# Designing an antibody Fv against a HicB family antitoxin

The starting design is an antibody Fv that sits against a helical face of its target and the neighbouring loop and strand residues. The target is a type II toxin-antitoxin system HicB family antitoxin from Chloroflexota, possibly a single domain of it. All structures and binding outcomes here are computed, and none has been measured.

Target sequence: MNVDDYLQRPYTRILESDETGGWSARVLELEGCFSGGDTPDEANRNLSEAMSLWIEFQLEHGYEIPEPIDPATRWDEEDAPAARREAAPAA

Starting design: VH: QVQLKESGPGLVAPSQSLSITCTVSGFKLNEFFFSWIRQPPGKGLEWLGVIVTAPNSVYNSAFLSRLSISKDNSKSQVFLKMNSLQTDDTAIYYCVRQNLLALDVWGAGTTVTVSS VL: DVLMTQTPLSLPVSLGDQASISCRSSQSLVSKSGILMLEWYLQKPGQSPQLLIYKASERASGVPDRFSGSGSGTDFTLKINRVEAEDLGLYYCFQSVKSPWTFGGGTKLEIK

Predicted structure:
């Protein structure tokens, strides 16, 4: 598989605003794959570039590239991300 | 607030080993890569290596035989170990958070002096 | 190794001046994905370096628009449109296209 093949796979993107109105974006399954922008769209476009470099780097060094977590089962996996953790206590 | 804080021995005798711990706060360690970068007194910056995922690290070839970078996600810590120190290893050592596009957050650095 | 040559080594200015710092690499900084892997960092006196520019021309969050980066391939420039006192310090270019990743030798921006 090449970089473009990996980019087509169903990896999970997480976008979060910050208090200053900027945006961060990261790929859930790909440790260290993140970007930012002034808008969600900008952060997401920048994330695609960060993913390309991330995948290129791993392929170049022969490192394992994690599989996408199946969206249908992602909340049930042992290694589920922090976003799967307990919701804030109800009132 | 996002912080990286290096803690090292200060003074090391020649031929001994250096261990530095970088403790991070305000973010999750597993969302980022980390480089170690050093700055000898009055000189420029030198990249030592990056940890991308444990145990996967890429090292500057000049240090490959004596440098180890590791991390412990549960402790929010990144580690540098360097063997066989000499006086020209005297420097400020920085822990640096990154992706592959930018070194976006730097620690304050810890000074290591190699002297008899 | 990719050599990163910065000029000038020292750049004396008056506040309000325009400043221009050059970084030249011994080989292309374009990645296989077509991305310019050139960054600029500022180290203010007594401080750690901080990111100014990445991808040769993109300002990092919070960096004033008086900073601009340009260049292609092997020849890159950082410009400061109107120098302020907070801009004084050491400027470094950095490449991450080929290991070992390398910094330029630095340019000291200082008061005339």
């Amino acid at each position: 598989m090449n970089v473009d093949d990996y980019l087509q796979r169903p990896y999970t993107r997480i976008l979060e605003s910050d208090e200053t109105g900027g945006w961060s974006a990261r790929v859930l399954e790909l440790e260290g794959c993140f970007s930012g922008g002034d808008t969600p769209d900008e952060a997401n476009r920048n994330l695609s570039e960060a993913m390309s470099l991330w995948i290129e780097f791993q392929l170049e060094h022969g490192y394992e590239i994690p599989e996408p977590i199946d969206p249908a089962t992602r909340w049930d996996e042992e290694d589920a991300p922090a976003a799967r953790r307990e919701a804030a206590p109800a009132a | 607030q996002v912080q990286l804080k290096e803690s090292g021995p200060g003074l090391v005798a020649p031929s001994q080993s250096l261990s530095i711990t970088c403790t991070v706060s305000g973010f999750k360690l597993n969302e980022f890569f980390f480089s170690w970068i050093r700055q000898p007194p009055g000189k420029g910056l030198e990249w030592l290596g990056v940890i991308v995922t444990a145990p996967n690290s890429v090292y500057n070839s000049a240090f490959l035989s004596r440098l180890s970078i590791s991390k412990d996600n549960s402790k929010s810590q990144v580690f540098l170990k360097m063997n066989s120190l000499q006086t020209d290893d005297t420097a400020i050592y920085y822990c640096v958070r990154q992706n592959l596009l930018a070194l976006d957050v730097w620690g304050a650095g810890t000074t290591v002096t190699v002297s008899s | 190794d990719v050599l990163m040559t910065q000029t000038p080594l020292s750049l004396p200015v008056s506040l309000g001046d325009q400043a221009s710092i050059s970084c030249r690499s011994s080989q292309s900084l374009v990645s296989k994905s077509g991305i310019l892997m050139l960054e600029w960092y500022l180290q203010k006196p007594g401080q750690s370096p901080q990111l100014l520019i990445y991808k040769a021309s993109e300002r990092a969050s919070g960096v004033p628009d008086r900073f601009s980066g340009s260049g292609s391939g092997t020849d890159f420039t950082l410009k400061i449109n109107r120098v302020e006192a907070e801009d004084l310090g050491l400027y470094y270019c950095f490449q991450s296209v080929k290991s070992p990743w390398t910094f330029g030798g630095g340019t000291k921006l200082e008061i005339k």

Residues are numbered sequentially along each chain, not by an antibody scheme.

The target offers a hydrophobic patch at Leu53, Trp54 and Phe57. Heavy-chain Phe33, Val52, Val58, Leu100 and Leu101 cover it, along with light-chain Ile35, Met37 and Trp101. Around it, salt bridges join heavy-chain Glu31 to target Arg26, heavy-chain Lys71 to target Glu31, and light-chain Lys55 to target Glu49. Light-chain Lys32 and Ser33 hydrogen-bond to target Glu56. This design is the first lead.

## Variant 1

Q: What does heavy-chain N30F + light-chain S31D do?

A: Predicted binding is weaker, so the starting design stays. Heavy-chain Phe30 keeps its predecessor's contact with target Glu31 and adds a backbone hydrogen bond to target Gly32. Light-chain Ser31 only grazes the target, whereas Asp31 puts a negative charge near target Glu56, and light-chain Lys32 loses its hold on that glutamate. Repulsion is a plausible cause, though neither mutation is tested alone.

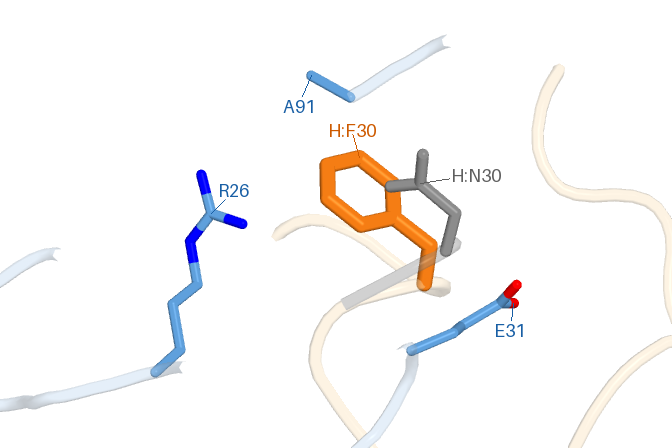
Heavy-chain N30F near target Arg26 and Glu31, with the old side chain gray, the new one orange and target residues blue. These views use one predicted model apiece and draw its polar contacts as dashes; the text goes by what most predictions agree on, which may be fewer bonds.

## Variant 2

Q: How does heavy-chain V58Y + N99M fare?

A: The pair is predicted to be harmful and is dropped. Heavy-chain Tyr58 touches target Phe57 and His61 but lacks valine's contact with Tyr63. Heavy-chain Met99 still rests on target Phe34, but its side chain cannot replace asparagine's hydrogen bond to that residue's backbone. Either mutation could be responsible.

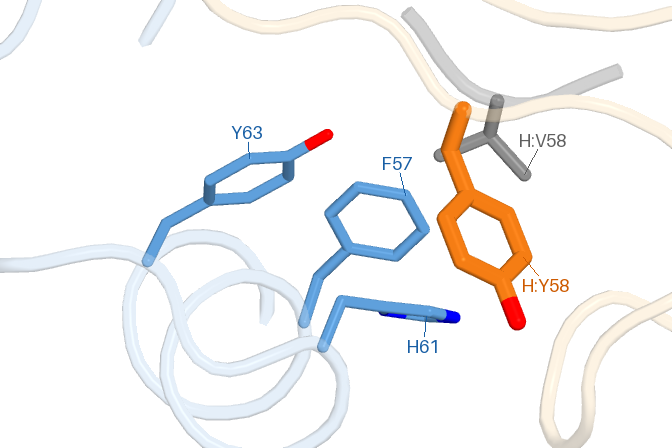
Heavy-chain V58Y beside target Phe57, His61 and Tyr63.

## Variant 3

Q: What happens with light-chain W101F?

A: It weakens predicted binding, and tryptophan stays. Both rings contact target Phe57. Nearby, heavy-chain Val50 reaches that residue while heavy-chain Val52 leaves target Tyr63. The smaller ring may fill this space less well.

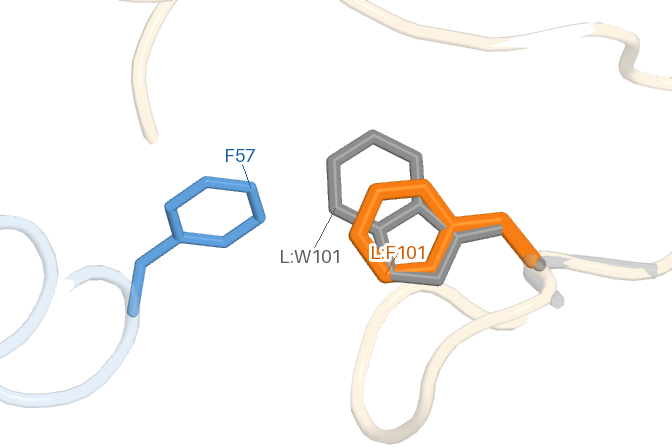
Light-chain W101F beside target Phe57, with the old binder laid onto the new pose.

## Variant 4

Q: What comes of heavy-chain F33W + light-chain M37L?

A: Predicted binding is stronger, making this the current lead. Heavy-chain Trp33 keeps phenylalanine's contacts with target Gly32 and Trp54 and trades Glu31 for Phe57. Light-chain Leu37 meets target Leu53, as methionine does. The larger indole may suit the aromatic patch, but the credit belongs to the pair. Heavy-chain Val52 leaves target Tyr63 here too, so that contact looks dispensable.

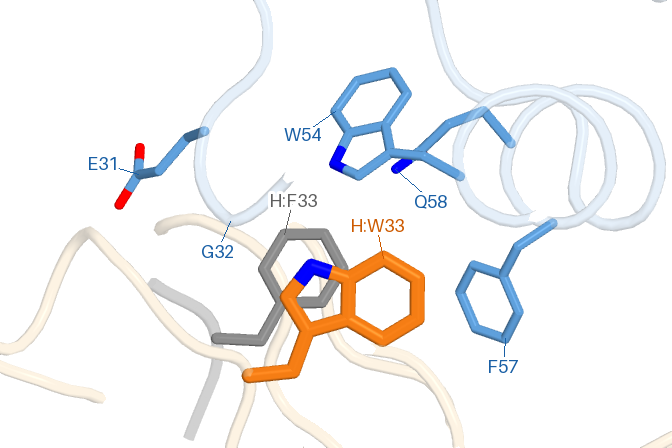
Heavy-chain F33W among target Glu31, Gly32, Trp54 and Phe57.

## Variant 5

Q: How does heavy-chain F32I + S57N compare with the current lead?

A: Predicted binding is about the same, and neither mutation is kept. Heavy-chain Ile32 takes over the packing against target Phe34, suggesting that a ring is optional. Heavy-chain position 57 bonds to target Tyr63 through its backbone, which serine and asparagine both supply.

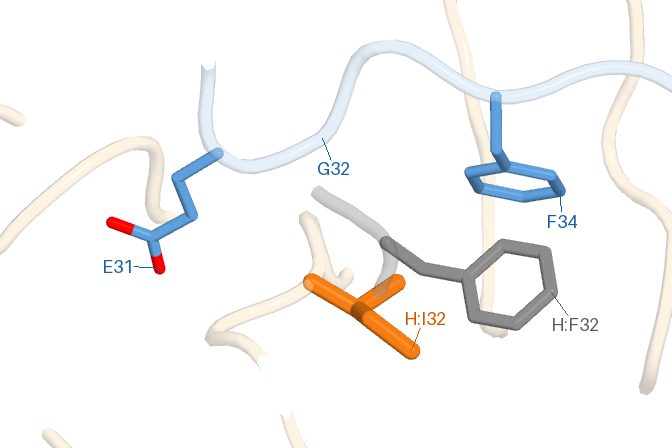
Heavy-chain F32I near target Glu31, Gly32 and Phe34.

## Variant 6

Q: What is the effect of heavy-chain T53K + V58F?

A: Predicted binding is much weaker, and the current lead stands. Heavy-chain Lys53 touches target Glu31 as threonine does, gaining no salt bridge. Heavy-chain Phe58 keeps target Phe57 and His61 but loses Tyr63, like tyrosine in variant 2. A ring may be too bulky there, although both variants carry a second mutation.

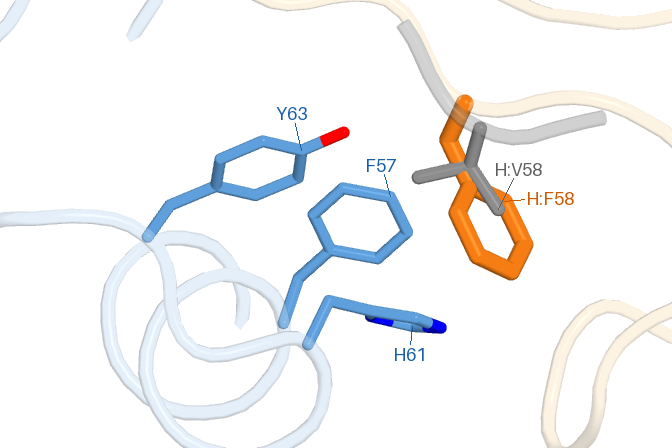
Heavy-chain V58F beside target Phe57, His61 and Tyr63.

## Variant 7

Q: What does heavy-chain V52K do?

A: It is predicted to be very harmful and is discarded. Valine lies against target Phe57. With lysine, the complex cannot be modelled reliably, so its contacts are unknown. Burying a long, charged side chain beside an aromatic patch is probably costly.

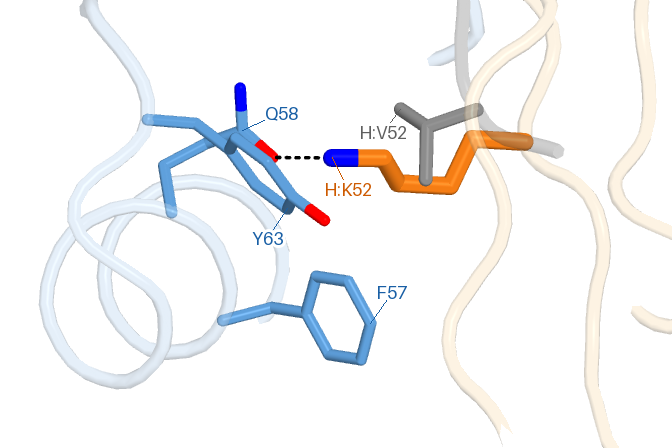
Heavy-chain V52K with target Phe57, Gln58 and Tyr63.

## Variant 8

Q: How does heavy-chain V52I + light-chain S99Y fare?

A: The pair makes predicted binding far weaker and is not kept. Heavy-chain Ile52 retains valine's contact with target Phe57. Light-chain Tyr99 replaces a serine that hardly reaches the target and presses on target Phe57 and His61, while light-chain Trp101 loses that phenylalanine. Added bulk from either mutation may crowd the site.

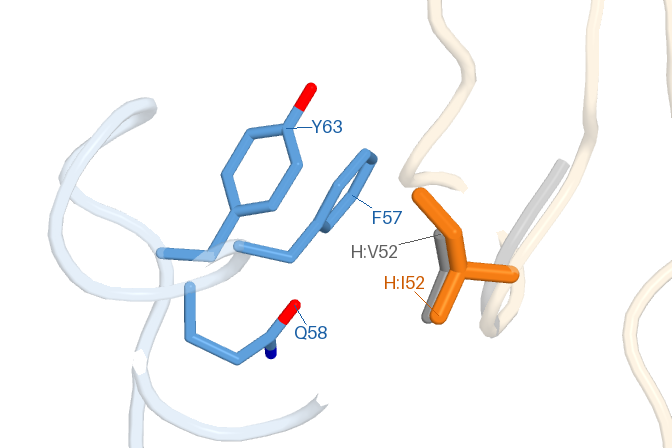
Heavy-chain V52I near target Phe57, Gln58 and Tyr63.

## Variant 9

Q: What happens with heavy-chain L100M?

A: It is predicted to be harmless but no improvement, so leucine stays. Methionine keeps the contacts with target Leu53 and Trp54 and exchanges Ala50 for Phe57. One hydrophobic side chain appears to stand in for the other.

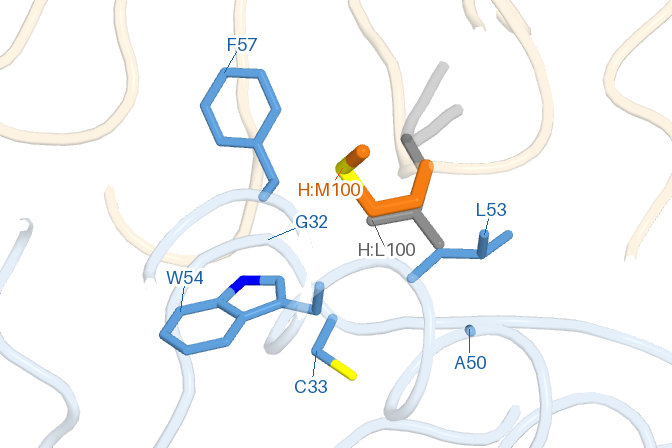
Heavy-chain L100M among target Ala50, Leu53, Trp54 and Phe57.

## Variant 10

Q: What happens with heavy-chain L100Q?

A: Predicted binding is stronger, and this variant becomes the current lead. Glutamine preserves leucine's packing against target Ala50, Leu53 and Trp54 and adds a hydrogen bond to the backbone of target Gly32. Heavy-chain Val50 and Val52 also gain contact with target Phe57 and Trp54, respectively. The amide probably suits this spot because it finds a polar partner at the edge of the hydrophobic patch.

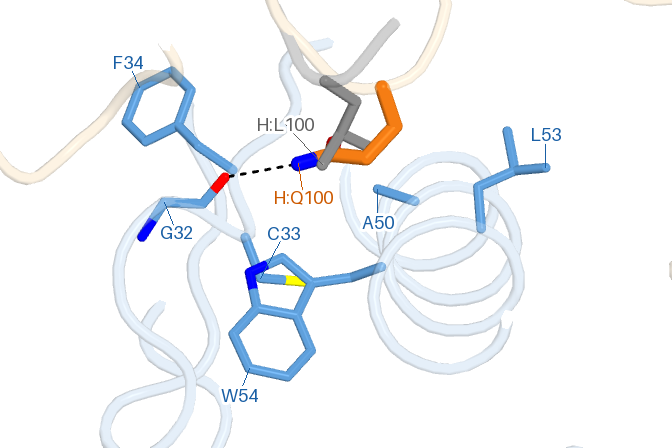
Heavy-chain L100Q among target Gly32, Ala50, Leu53 and Trp54.

## Variant 11

Q: What is the effect of heavy-chain E31N?

A: The mutation is predicted to be helpful and joins the current lead. Both side chains lie against target Phe34, so the contacts do not explain the gain. The glutamate's original salt bridge to target Arg26 is already absent before this change, and removing an unpaired charge may make the position easier to bury.

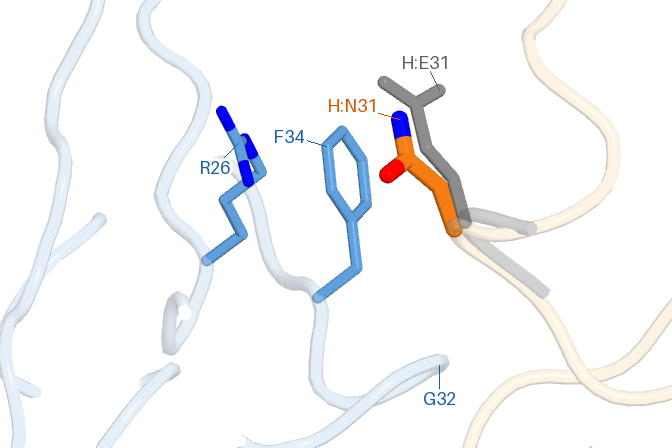
Heavy-chain E31N near target Arg26, Gly32 and Phe34.

## Variant 12

Q: What comes of heavy-chain K28R + light-chain S99T?

A: Predicted binding is essentially unchanged, so the current lead remains. Where serine only brushes target His61, light-chain Thr99 hydrogen-bonds to it and touches target Phe57. Heavy-chain Arg28 brings a positive charge near target Arg26, where lysine makes no lasting contact. A gain and a penalty may cancel, or both may be small.

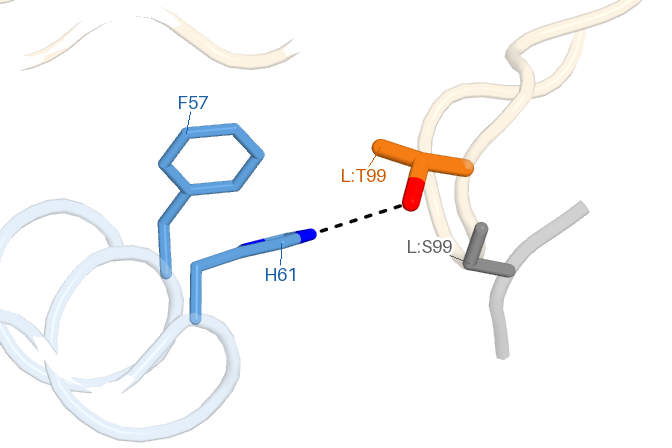
Light-chain S99T beside target Phe57 and His61.

## Variant 13

Q: How does heavy-chain T53L fare?

A: Predicted binding is weaker, and threonine is retained. Leucine keeps the contact with target Glu31 and reaches Trp54, while heavy-chain Leu101 loses target Glu49. A small polar residue may be a better neighbour for target Glu31 than a larger hydrophobic one, despite leucine's extra packing.

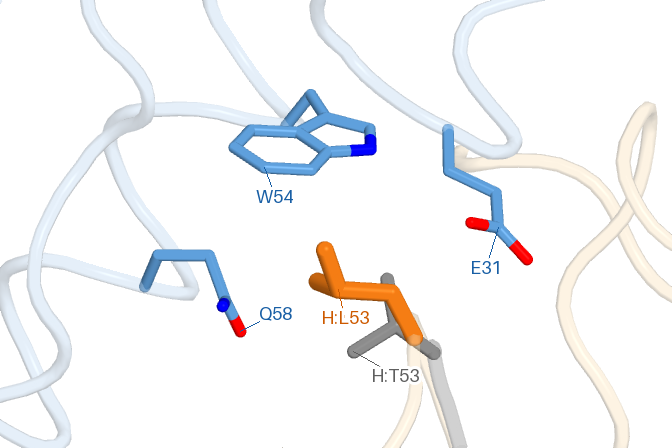
Heavy-chain T53L near target Glu31, Trp54 and Gln58.

## Variant 14

Q: What does heavy-chain N30T do?

A: It is predicted to be neutral and is not carried forward. Threonine, like asparagine, rests on target Glu31 and makes a backbone hydrogen bond with target Gly32. Heavy-chain Asn73 loses its hydrogen bond to target Glu31 at no evident cost.

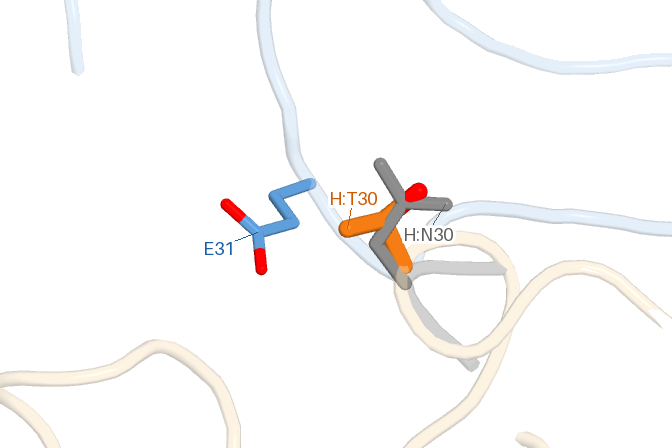
Heavy-chain N30T beside target Glu31.

## Variant 15

Q: How does heavy-chain N31Y compare with the current lead?

A: Predicted binding holds about level, so asparagine stays. Tyrosine keeps the contact with target Phe34 and adds packing and a hydrogen bond to target Arg26. Since these bring no clear benefit, being uncharged may matter more here than reaching the arginine.

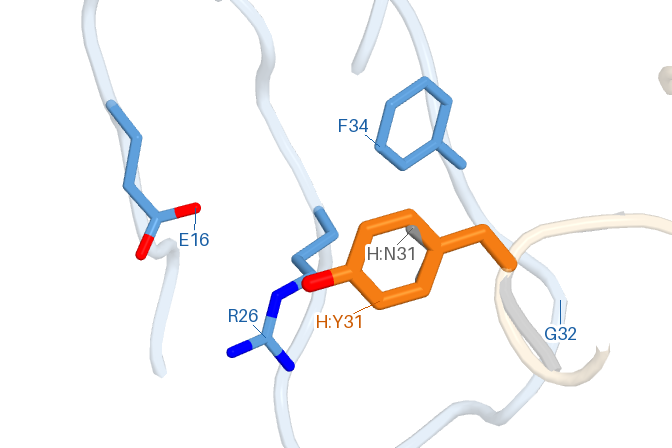
Heavy-chain N31Y near target Arg26, Gly32 and Phe34.

## Variant 16

Q: What is the effect of heavy-chain Q100L?

A: Restoring leucine is predicted to be harmful, and glutamine stays. The hydrogen bond to target Gly32 disappears, and leucine touches target Ala50 but not Leu53 or Trp54. Heavy-chain Val50 and Val52 lose the contacts gained in variant 10. This supports the idea that the amide helps seat the surrounding residues.

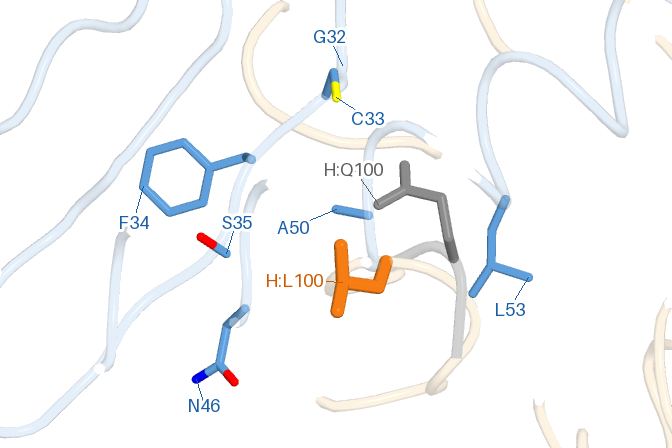
Heavy-chain Q100L among target Gly32, Phe34, Ala50 and Leu53.

## The final design

The best design is variant 11, carrying heavy-chain E31N + F33W + L100Q and light-chain M37L. Its predicted binding is much stronger than that of the starting design, and its interface is modelled with confidence.

Final design: VH: QVQLKESGPGLVAPSQSLSITCTVSGFKLNNFWFSWIRQPPGKGLEWLGVIVTAPNSVYNSAFLSRLSISKDNSKSQVFLKMNSLQTDDTAIYYCVRQNQLALDVWGAGTTVTVSS VL: DVLMTQTPLSLPVSLGDQASISCRSSQSLVSKSGILLLEWYLQKPGQSPQLLIYKASERASGVPDRFSGSGSGTDFTLKINRVEAEDLGLYYCFQSVKSPWTFGGGTKLEIK

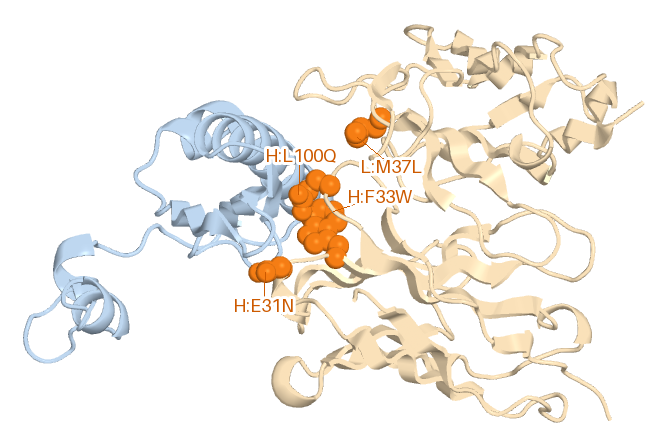
The whole final complex, with the target pale blue, the binder pale orange and the side chains that differ from the start as orange spheres.

## What this target wants from a binder

The predictions favor closely fitted hydrophobic cover over target Leu53, Trp54 and Phe57. Valines at heavy-chain positions 50, 52 and 58 and tryptophan at light-chain position 101 provide it, along with heavy-chain Trp33 and light-chain Leu37, which are favored as a pair. At heavy-chain position 100 they favor glutamine, which both packs against the helix and bonds to the backbone of target Gly32.

At the rim, they favor an uncharged residue such as asparagine or tyrosine at heavy-chain position 31, against target Phe34, and a small polar threonine at heavy-chain position 53. Target Glu31 and Glu49 keep their partners, heavy-chain Lys71 and light-chain Lys55, and target Glu56 keeps its hydrogen bonds to light-chain Lys32 and Ser33, although no variant mutates these partners. Heavy-chain positions 30 and 32 appear to tolerate some change.

The predictions disfavor lysine at heavy-chain position 52, leucine at heavy-chain position 53 and a smaller ring at light-chain position 101. Less certainly, because the evidence comes from paired mutations, they also disfavor a negative charge beside target Glu56 and aromatic bulk at heavy-chain position 58 or light-chain position 99.